The target is a ubiquitin-like domain-containing protein from Mesangiospermae.

Target sequence: MRKRLMQAMYIRVKRNKTTYFIQCDPTETTLSIKQKLHSLVDQPPGNQQLILLATTEVVLDDSKTLADQKVENDAVVALTLRKGFVLL

Starting nanobody, numbered sequentially along the chain: EVQLVESGGGVVQPGRSLRLSCAASGFTISDYEMHWVRQAPGKGLEWIGEINRSGTTTYNPSLKSLVTISRDDSTNTLYLQMNSLRAEDTAIYYCARDDSYYDEDGDEVITGVYWGKGTLVTVSS

Predicted complex (target, then binder):
Amino acid sequence: MRKRLMQAMYIRVKRNKTTYFIQCDPTETTLSIKQKLHSLVDQPPGNQQLILLATTEVVLDDSKTLADQKVENDAVVALTLRKGFVLL
Amino acid sequence: EVQLVESGGGVVQPGRSLRLSCAASGFTISDYEMHWVRQAPGKGLEWIGEINRSGTTTYNPSLKSLVTISRDDSTNTLYLQMNSLRAEDTAIYYCARDDSYYDEDGDEVITGVYWGKGTLVTVSS
Repeated sequence: MRKRLMQAMYIRVKRNKTTYFIQCDPTETTLSIKQKLHSLVDQPPGNQQLILLATTEVVLDDSKTLADQKVENDAVVALTLRKGFVLL
Repeated sequence: EVQLVESGGGVVQPGRSLRLSCAASGFTISDYEMHWVRQAPGKGLEWIGEINRSGTTTYNPSLKSLVTISRDDSTNTLYLQMNSLRAEDTAIYYCARDDSYYDEDGDEVITGVYWGKGTLVTVSS
């Protein structure tokens, strides 16, 4: 019988040559992901921007679920930070 | 054939230390970002930390004081040192290779992840 290595969805959040593996669920929101990242990068969700790296780059919306935005297991998401950045 | 084989798990008393090994074959370990991740029974994944290609380590801040990641390039082996173990550290511990890399122009080339089989650590009195 083949053992399962993992039973949960995860995404790979990449920032400054560091990769964070974030356990997640397709039904949780982008904001929920940013809240998990808060403790890892010491930046509140309001300073975070998540960009799905697929065939095109898609900025993830805080209020939408991962599933709604077609974020799949093992997806790569770029993290940018608003330190000193003027919100446009 | 690419393989990652974790070892060093087992039953250990609270307060003790344990070093896990991840023997890599089929590739040169220093060419990739290498990670440790754990999964406690009935829980989701918890990222422990990484060592990047240049040897720089980054840790989950909640675990930073308890863990150390190192790499021995001469034996192609990744290590996880864990100190002051508690029952909550009971988990299956996995090493992982993130296949993503930076090309000659500095652009990140995104590929998959290769997971090890895992090694069980049980912290019990």

All structures and binding outcomes here are computed predictions, not measurements.

The first mutant combines D98Q and S100Y in the binder's CDR3. Asp98 forms salt bridges with target Arg12 and Lys14, and Ser100 hydrogen-bonds to the same arginine. Once both mutations are made, the binder is predicted to grip more loosely than the starting design, which remains the parent. Lost charge pairing is a plausible cause, though the bulky tyrosine may contribute.

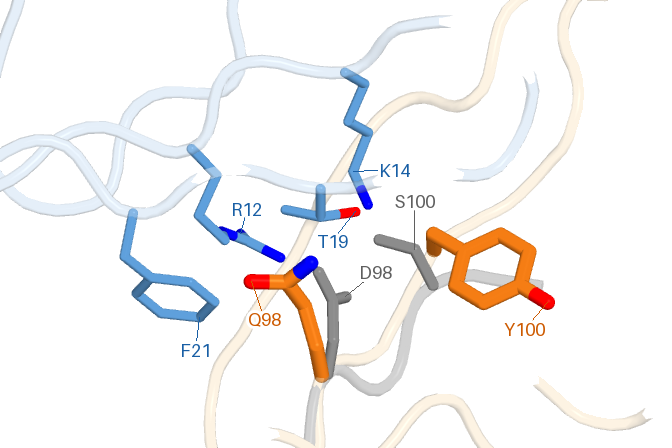
D98Q and S100Y overlaid on the parent's pose near target Arg12 and Lys14, with old side chains gray, new ones orange and target residues blue. In every panel, a dashed line is a polar contact in that particular model; only those that persist from model to model count as bonds in the text.

H35Y, N52M and V113Q alter one residue in each CDR. Binder His35 rests against target Thr19 and Phe21, Asn52 grazes target Lys17, and Val113 lies against target Arg12 and Phe21. Our model estimates that the combination greatly diminishes binding. It cannot place this mutant reliably, so the cause is unresolved.

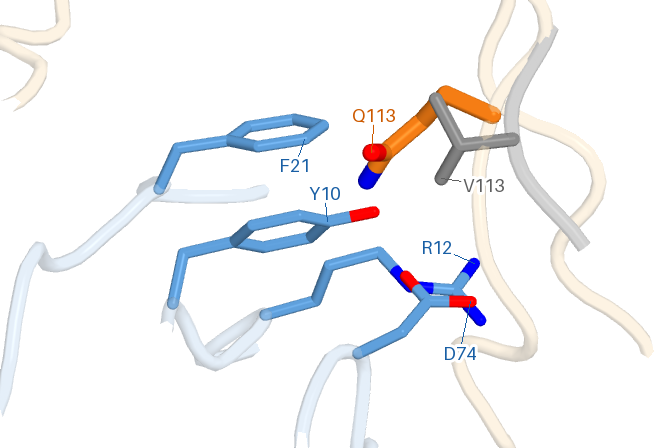
V113Q overlaid on the parent's pose near target Tyr10, Arg12 and Phe21.

Next come N52R, Y102H and G112A. In the binder, Asn52 sits at the edge of target Lys17, Tyr102 has no lasting contact, and Gly112 skims target Arg12 and Asp74. This variant should bind far less tightly than the parent. Arginine may repel the lysine, or position 112 may lack room for a side chain.

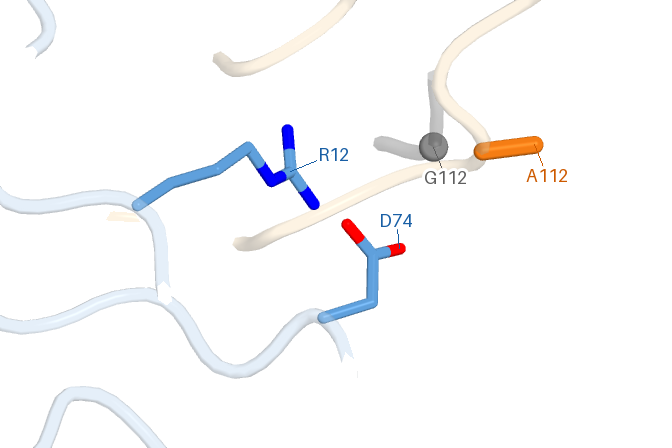
G112A overlaid on the parent's pose beside target Arg12 and Asp74.

R53Q and T58Y in CDR2 accompany T111V in CDR3. Binder Arg53 has no regular partner, Thr58 leans on target Thr18, and Thr111 makes a backbone hydrogen bond with target Arg12. Their predicted effect on binding is to weaken it. Without a dependable structure, no single mutation can be blamed.

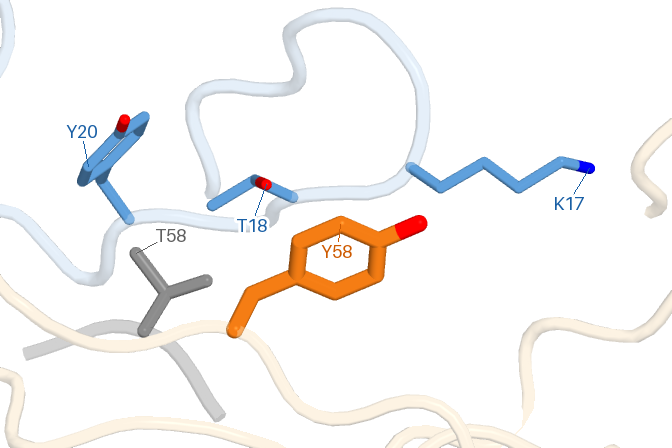
T58Y beside target Lys17, Thr18 and Tyr20.

D98Y alone replaces the binder aspartate that pairs with target Arg12 and Lys14. All told, the variant is predicted to bind much more weakly. Tyrosine is larger and uncharged, which suggests that this basic patch favors a compact, acidic partner.

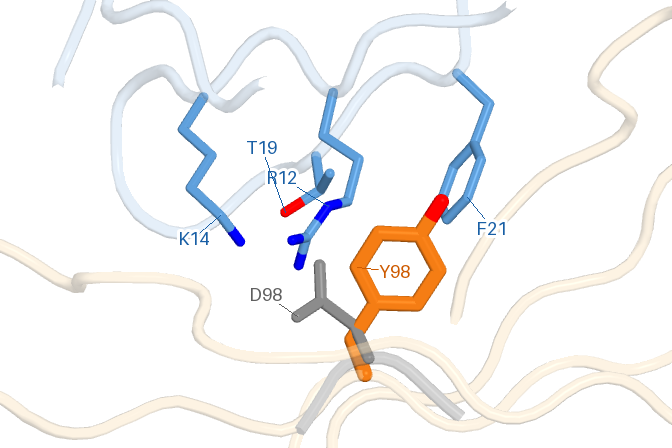
D98Y overlaid on the parent's pose near target Arg12 and Lys14.

E33D, E50M and E108A replace a glutamate in each CDR. Binder Glu33 hydrogen-bonds to target Thr19, Glu50 to target Thr18 and the Thr19 backbone, and Glu108 forms a salt bridge with target Lys14. With these made, the binder is expected to grip more tightly, and this mutant becomes the parent.

Met50 now lies against both target threonines, while Asp33 only brushes target Lys17 and Ala108 target Leu53. Nonpolar contact with the threonines may outweigh the lost polar bonds, although the three mutations are not separated here.

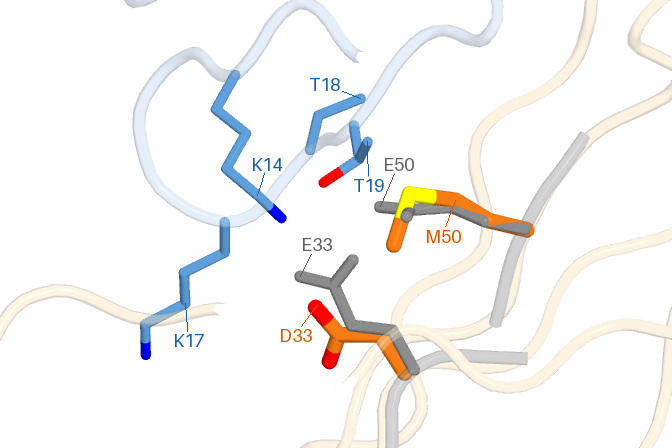
E50M and E33D near target Lys17, Thr18 and Thr19.

H35N, D98Q and T111D change the binder histidine against target Thr19 and Phe21, the aspartate bridging target Arg12 and Lys14, and the threonine with a backbone bond to that arginine. The model estimates sharply diminished binding. No reliable complex emerges, but the loss agrees with the earlier replacements of Asp98.

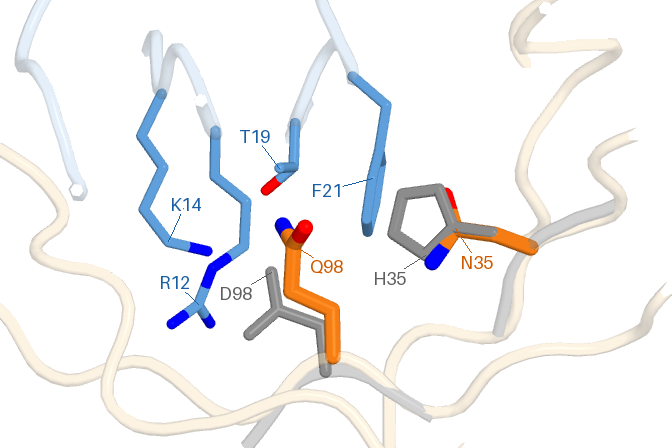
D98Q and H35N overlaid on the parent's pose near target Arg12, Lys14, Thr19 and Phe21.

M50N and A108L replace the binder methionine covering target Thr18 and Thr19 and the alanine near target Leu53. The variant should bind much less tightly than the parent. Its placement is uncertain, and either mutation could be responsible.

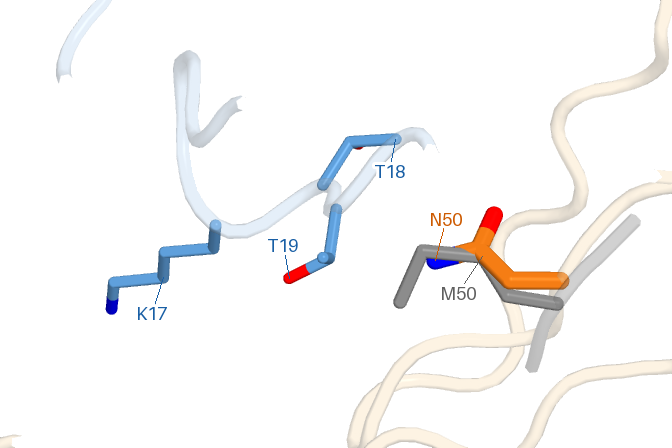
M50N beside target Lys17, Thr18 and Thr19.

M50N is then made alone, changing only the side chain over those target threonines. What it does to predicted binding is weaken it severely, so the previous loss does not require A108L. Asparagine is probably too short and polar to reproduce methionine's packing.

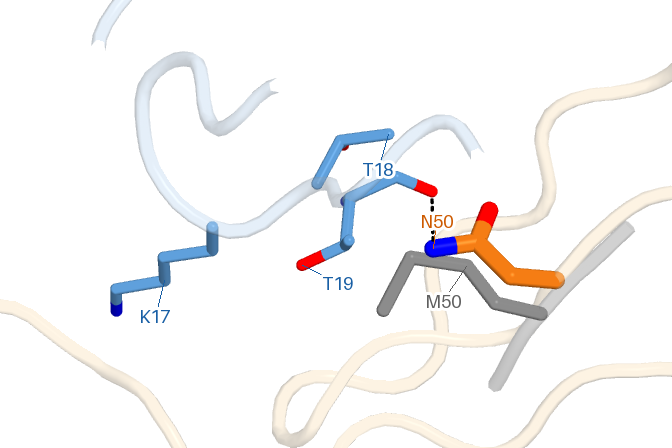
The single mutation M50N near target Lys17, Thr18 and Thr19.

A108R and I110V both fall in CDR3, where Ala108 makes glancing contact with target Leu53 and Ile110 nestles against target Leu53 and Val76. Overall, the variant is computed to bind far more weakly. Arginine may be unwelcome near target Lys14, and the smaller valine may cover the hydrophobic patch less well.

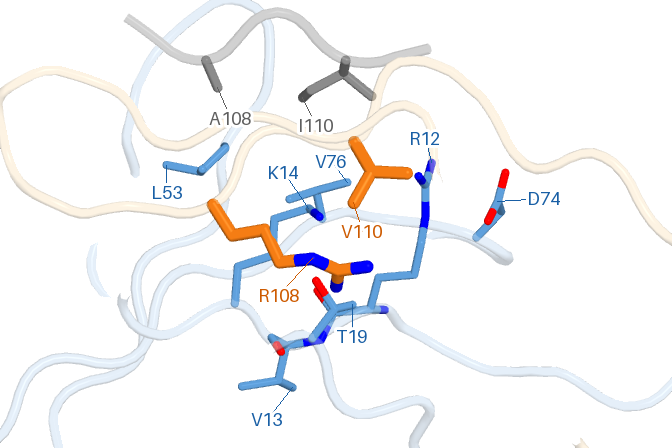
I110V and A108R overlaid on the parent's pose near target Lys14, Leu53 and Val76.

V113L lengthens the CDR3 side chain resting on target Arg12 and Phe21. Once it is made, the binder is predicted to hold the target more tightly, and the mutation is carried forward.

Leu113 keeps those contacts, reaches target Tyr10 and gains a backbone hydrogen bond with target Asp74, so its extra reach probably fills this aromatic patch better. Elsewhere, binder Val37 and Leu45 meet target Phe21, and binder Asn52 bonds to the target's Lys17 backbone. In exchange, binder His35, Asn60 and Ser100 lose their respective contacts with target Phe21, Leu40 and Arg12.

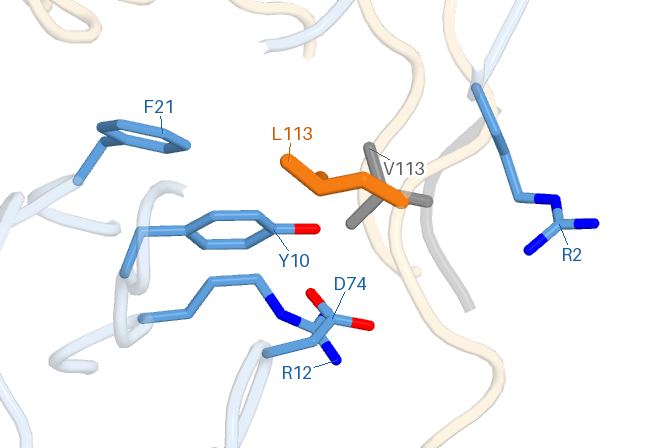
V113L among target Tyr10, Arg12, Phe21 and Asp74.

M50N, D98L and L113V together alter the binder's contacts with the target's threonine pair, basic patch and aromatic patch, respectively. Our model estimates a steep fall in binding. It offers no trustworthy structure, but each position has already proved sensitive on its own.

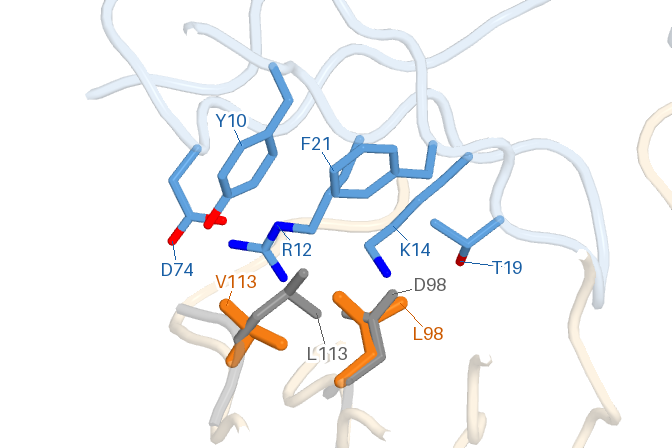
L113V and D98L overlaid on the parent's pose near target Tyr10, Arg12, Lys14 and Phe21.

M50N returns alone in the Leu113 parent, where Met50 still covers target Thr18 and Thr19. This variant should bind far less tightly. Asn50 hydrogen-bonds to the target's Thr19 backbone but gives up the packing. Among other shifts, target Arg12 regains hydrogen bonds with binder Ser100 and Thr111 and loses a salt bridge with binder Asp99. The added hydrogen bonds apparently cannot replace methionine's nonpolar surface.

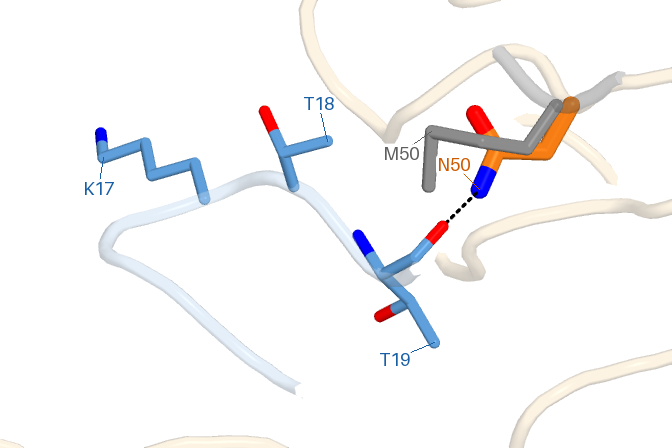
M50N with target Lys17, Thr18 and Thr19.

L113I swaps in an isomer of the binder leucine that touches target Tyr10, Arg12 and Phe21 and has a backbone bond with target Asp74. Its predicted effect is to weaken binding greatly. Ile113 keeps all these partners, so they do not explain the loss, although binder Leu45 loses a backbone bond with target Gln23 and binder Asn52 its packing against target Lys17. Isoleucine, like valine, branches next to the backbone, a shape that may fit less well here.

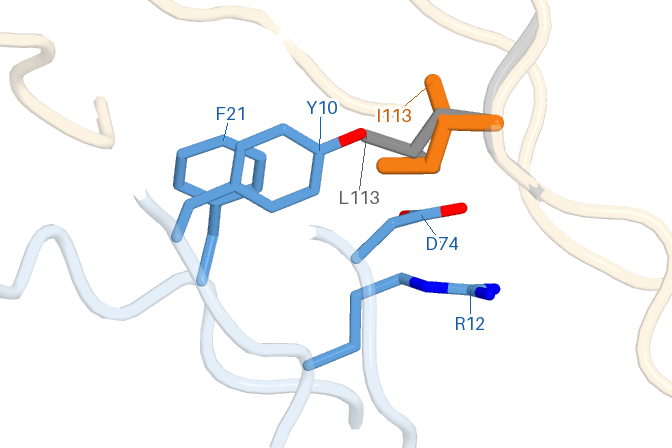
L113I among target Tyr10, Arg12, Phe21 and Asp74.

M50N is next joined by N52E and G112K. Binder Met50 and Asn52 engage the target from Lys17 to Thr19, while Gly112 lies close to target Arg12 and Asp74. All told, the variant is expected to bind much more weakly. M50N could account for that alone, so little can be inferred about the new charges.

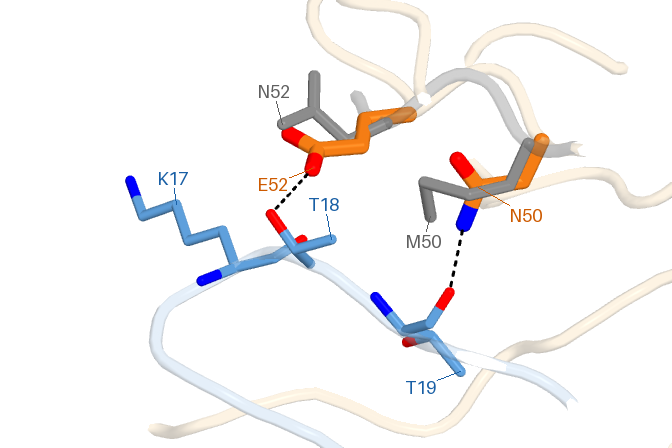
M50N and N52E beside target Lys17, Thr18 and Thr19.

D33G, S54N and G112L change binder residues with only faint contacts: Asp33 with target Thr19, Ser54 with target Lys17, and Gly112 with target Arg12 and Asp74. Once they are made, the predicted grip is far looser than the parent's. Leucine may crowd the space beside the target or disturb a loop shape that glycine permits.

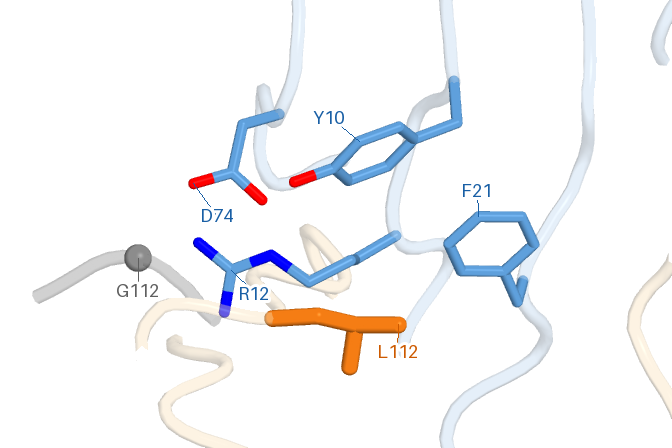
G112L overlaid on the parent's pose near target Arg12 and Asp74.

T58Y and L113V replace the binder threonine now against target Thr18 and Tyr20 and the leucine on the aromatic patch. The model estimates that binding drops substantially. Returning to valine presumably surrenders leucine's advantage, while the tyrosine's share is unknown.

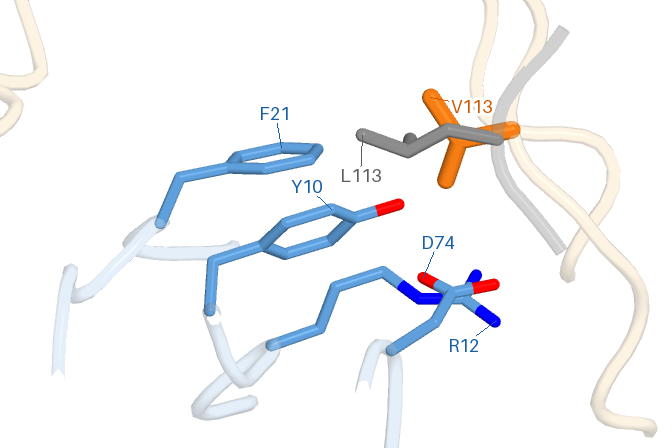
L113V among target Tyr10, Arg12, Phe21 and Asp74.

D99W and G112W put two tryptophans into CDR3, where Asp99 forms salt bridges with target Arg12 and Lys14, and Gly112 skirts target Arg12 and Asp74. The variant should bind much less tightly than the parent. Lost charge and added bulk are both plausible causes, with no settled structure to distinguish them.

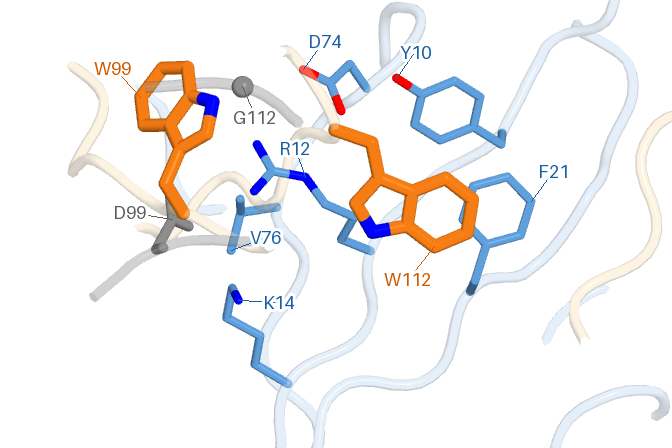
G112W and D99W overlaid on the parent's pose near target Arg12, Lys14 and Asp74.

D33E and A108F change binder Asp33, which scarcely reaches target Thr19, and Ala108, which now has no stable contact. What the pair does to predicted binding is strengthen it, and both are kept. Glu33 recovers its hydrogen bond to target Thr19, and Phe108 lies against target Lys14. Glutamate's longer reach and a ring against the lysine's hydrocarbon stem may both help, but neither is tested alone.

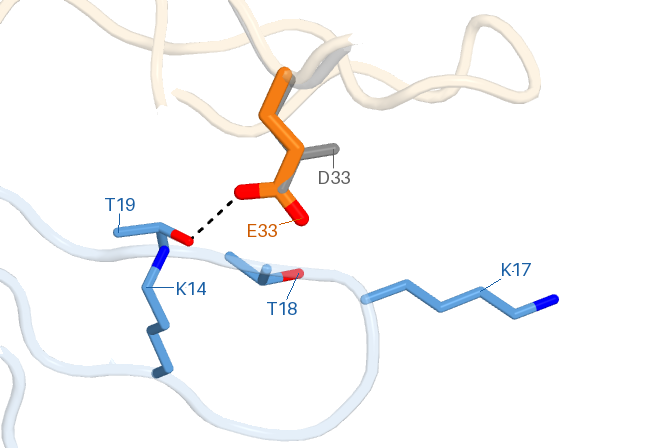
D33E near target Lys14, Lys17, Thr18 and Thr19.

This mutant is the best design overall. It differs from the start by E50M, E108F and V113L and is predicted to bind far more strongly.

Final sequence: EVQLVESGGGVVQPGRSLRLSCAASGFTISDYEMHWVRQAPGKGLEWIGMINRSGTTTYNPSLKSLVTISRDDSTNTLYLQMNSLRAEDTAIYYCARDDSYYDEDGDFVITGLYWGKGTLVTVSS

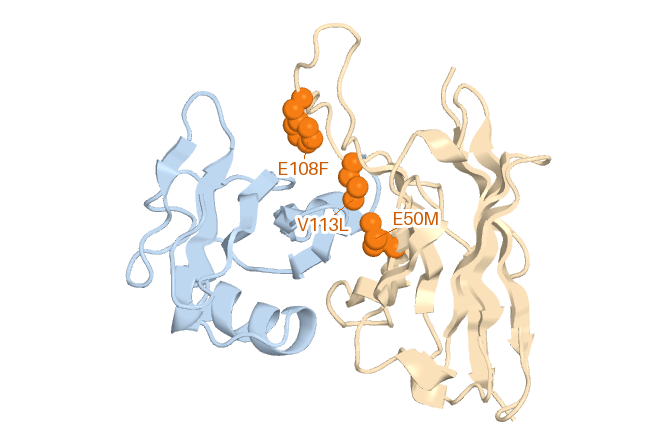
The whole final complex, with the target pale blue, the binder pale orange and side chains that differ from the start as orange spheres.

The predictions favor a binder that combines well-fitted nonpolar side chains with an acidic anchor. The clearest evidence is for methionine at 50 over target Thr18 and Thr19, aspartate at 98 against target Arg12 and Lys14, and leucine at 113 on target Tyr10, Arg12 and Phe21. Binder Glu33 and Phe108 are favored as a pair, while the case for keeping His35, Asn52, Thr58, Asp99, Ile110 and Gly112 rests on combined mutants.

The framework, never varied here, supplies much of the remaining modelled interface. Binder Val37, Leu45, Trp47 and Trp115 surround target Phe21, with Trp47 also reaching target Tyr20 and Leu40, and Trp115 target Leu5 and Tyr10. The predictions support retaining that hydrophobic face while avoiding a short polar residue at 50, an uncharged one at 98, valine or isoleucine at 113 and, more tentatively, any side chain at 112.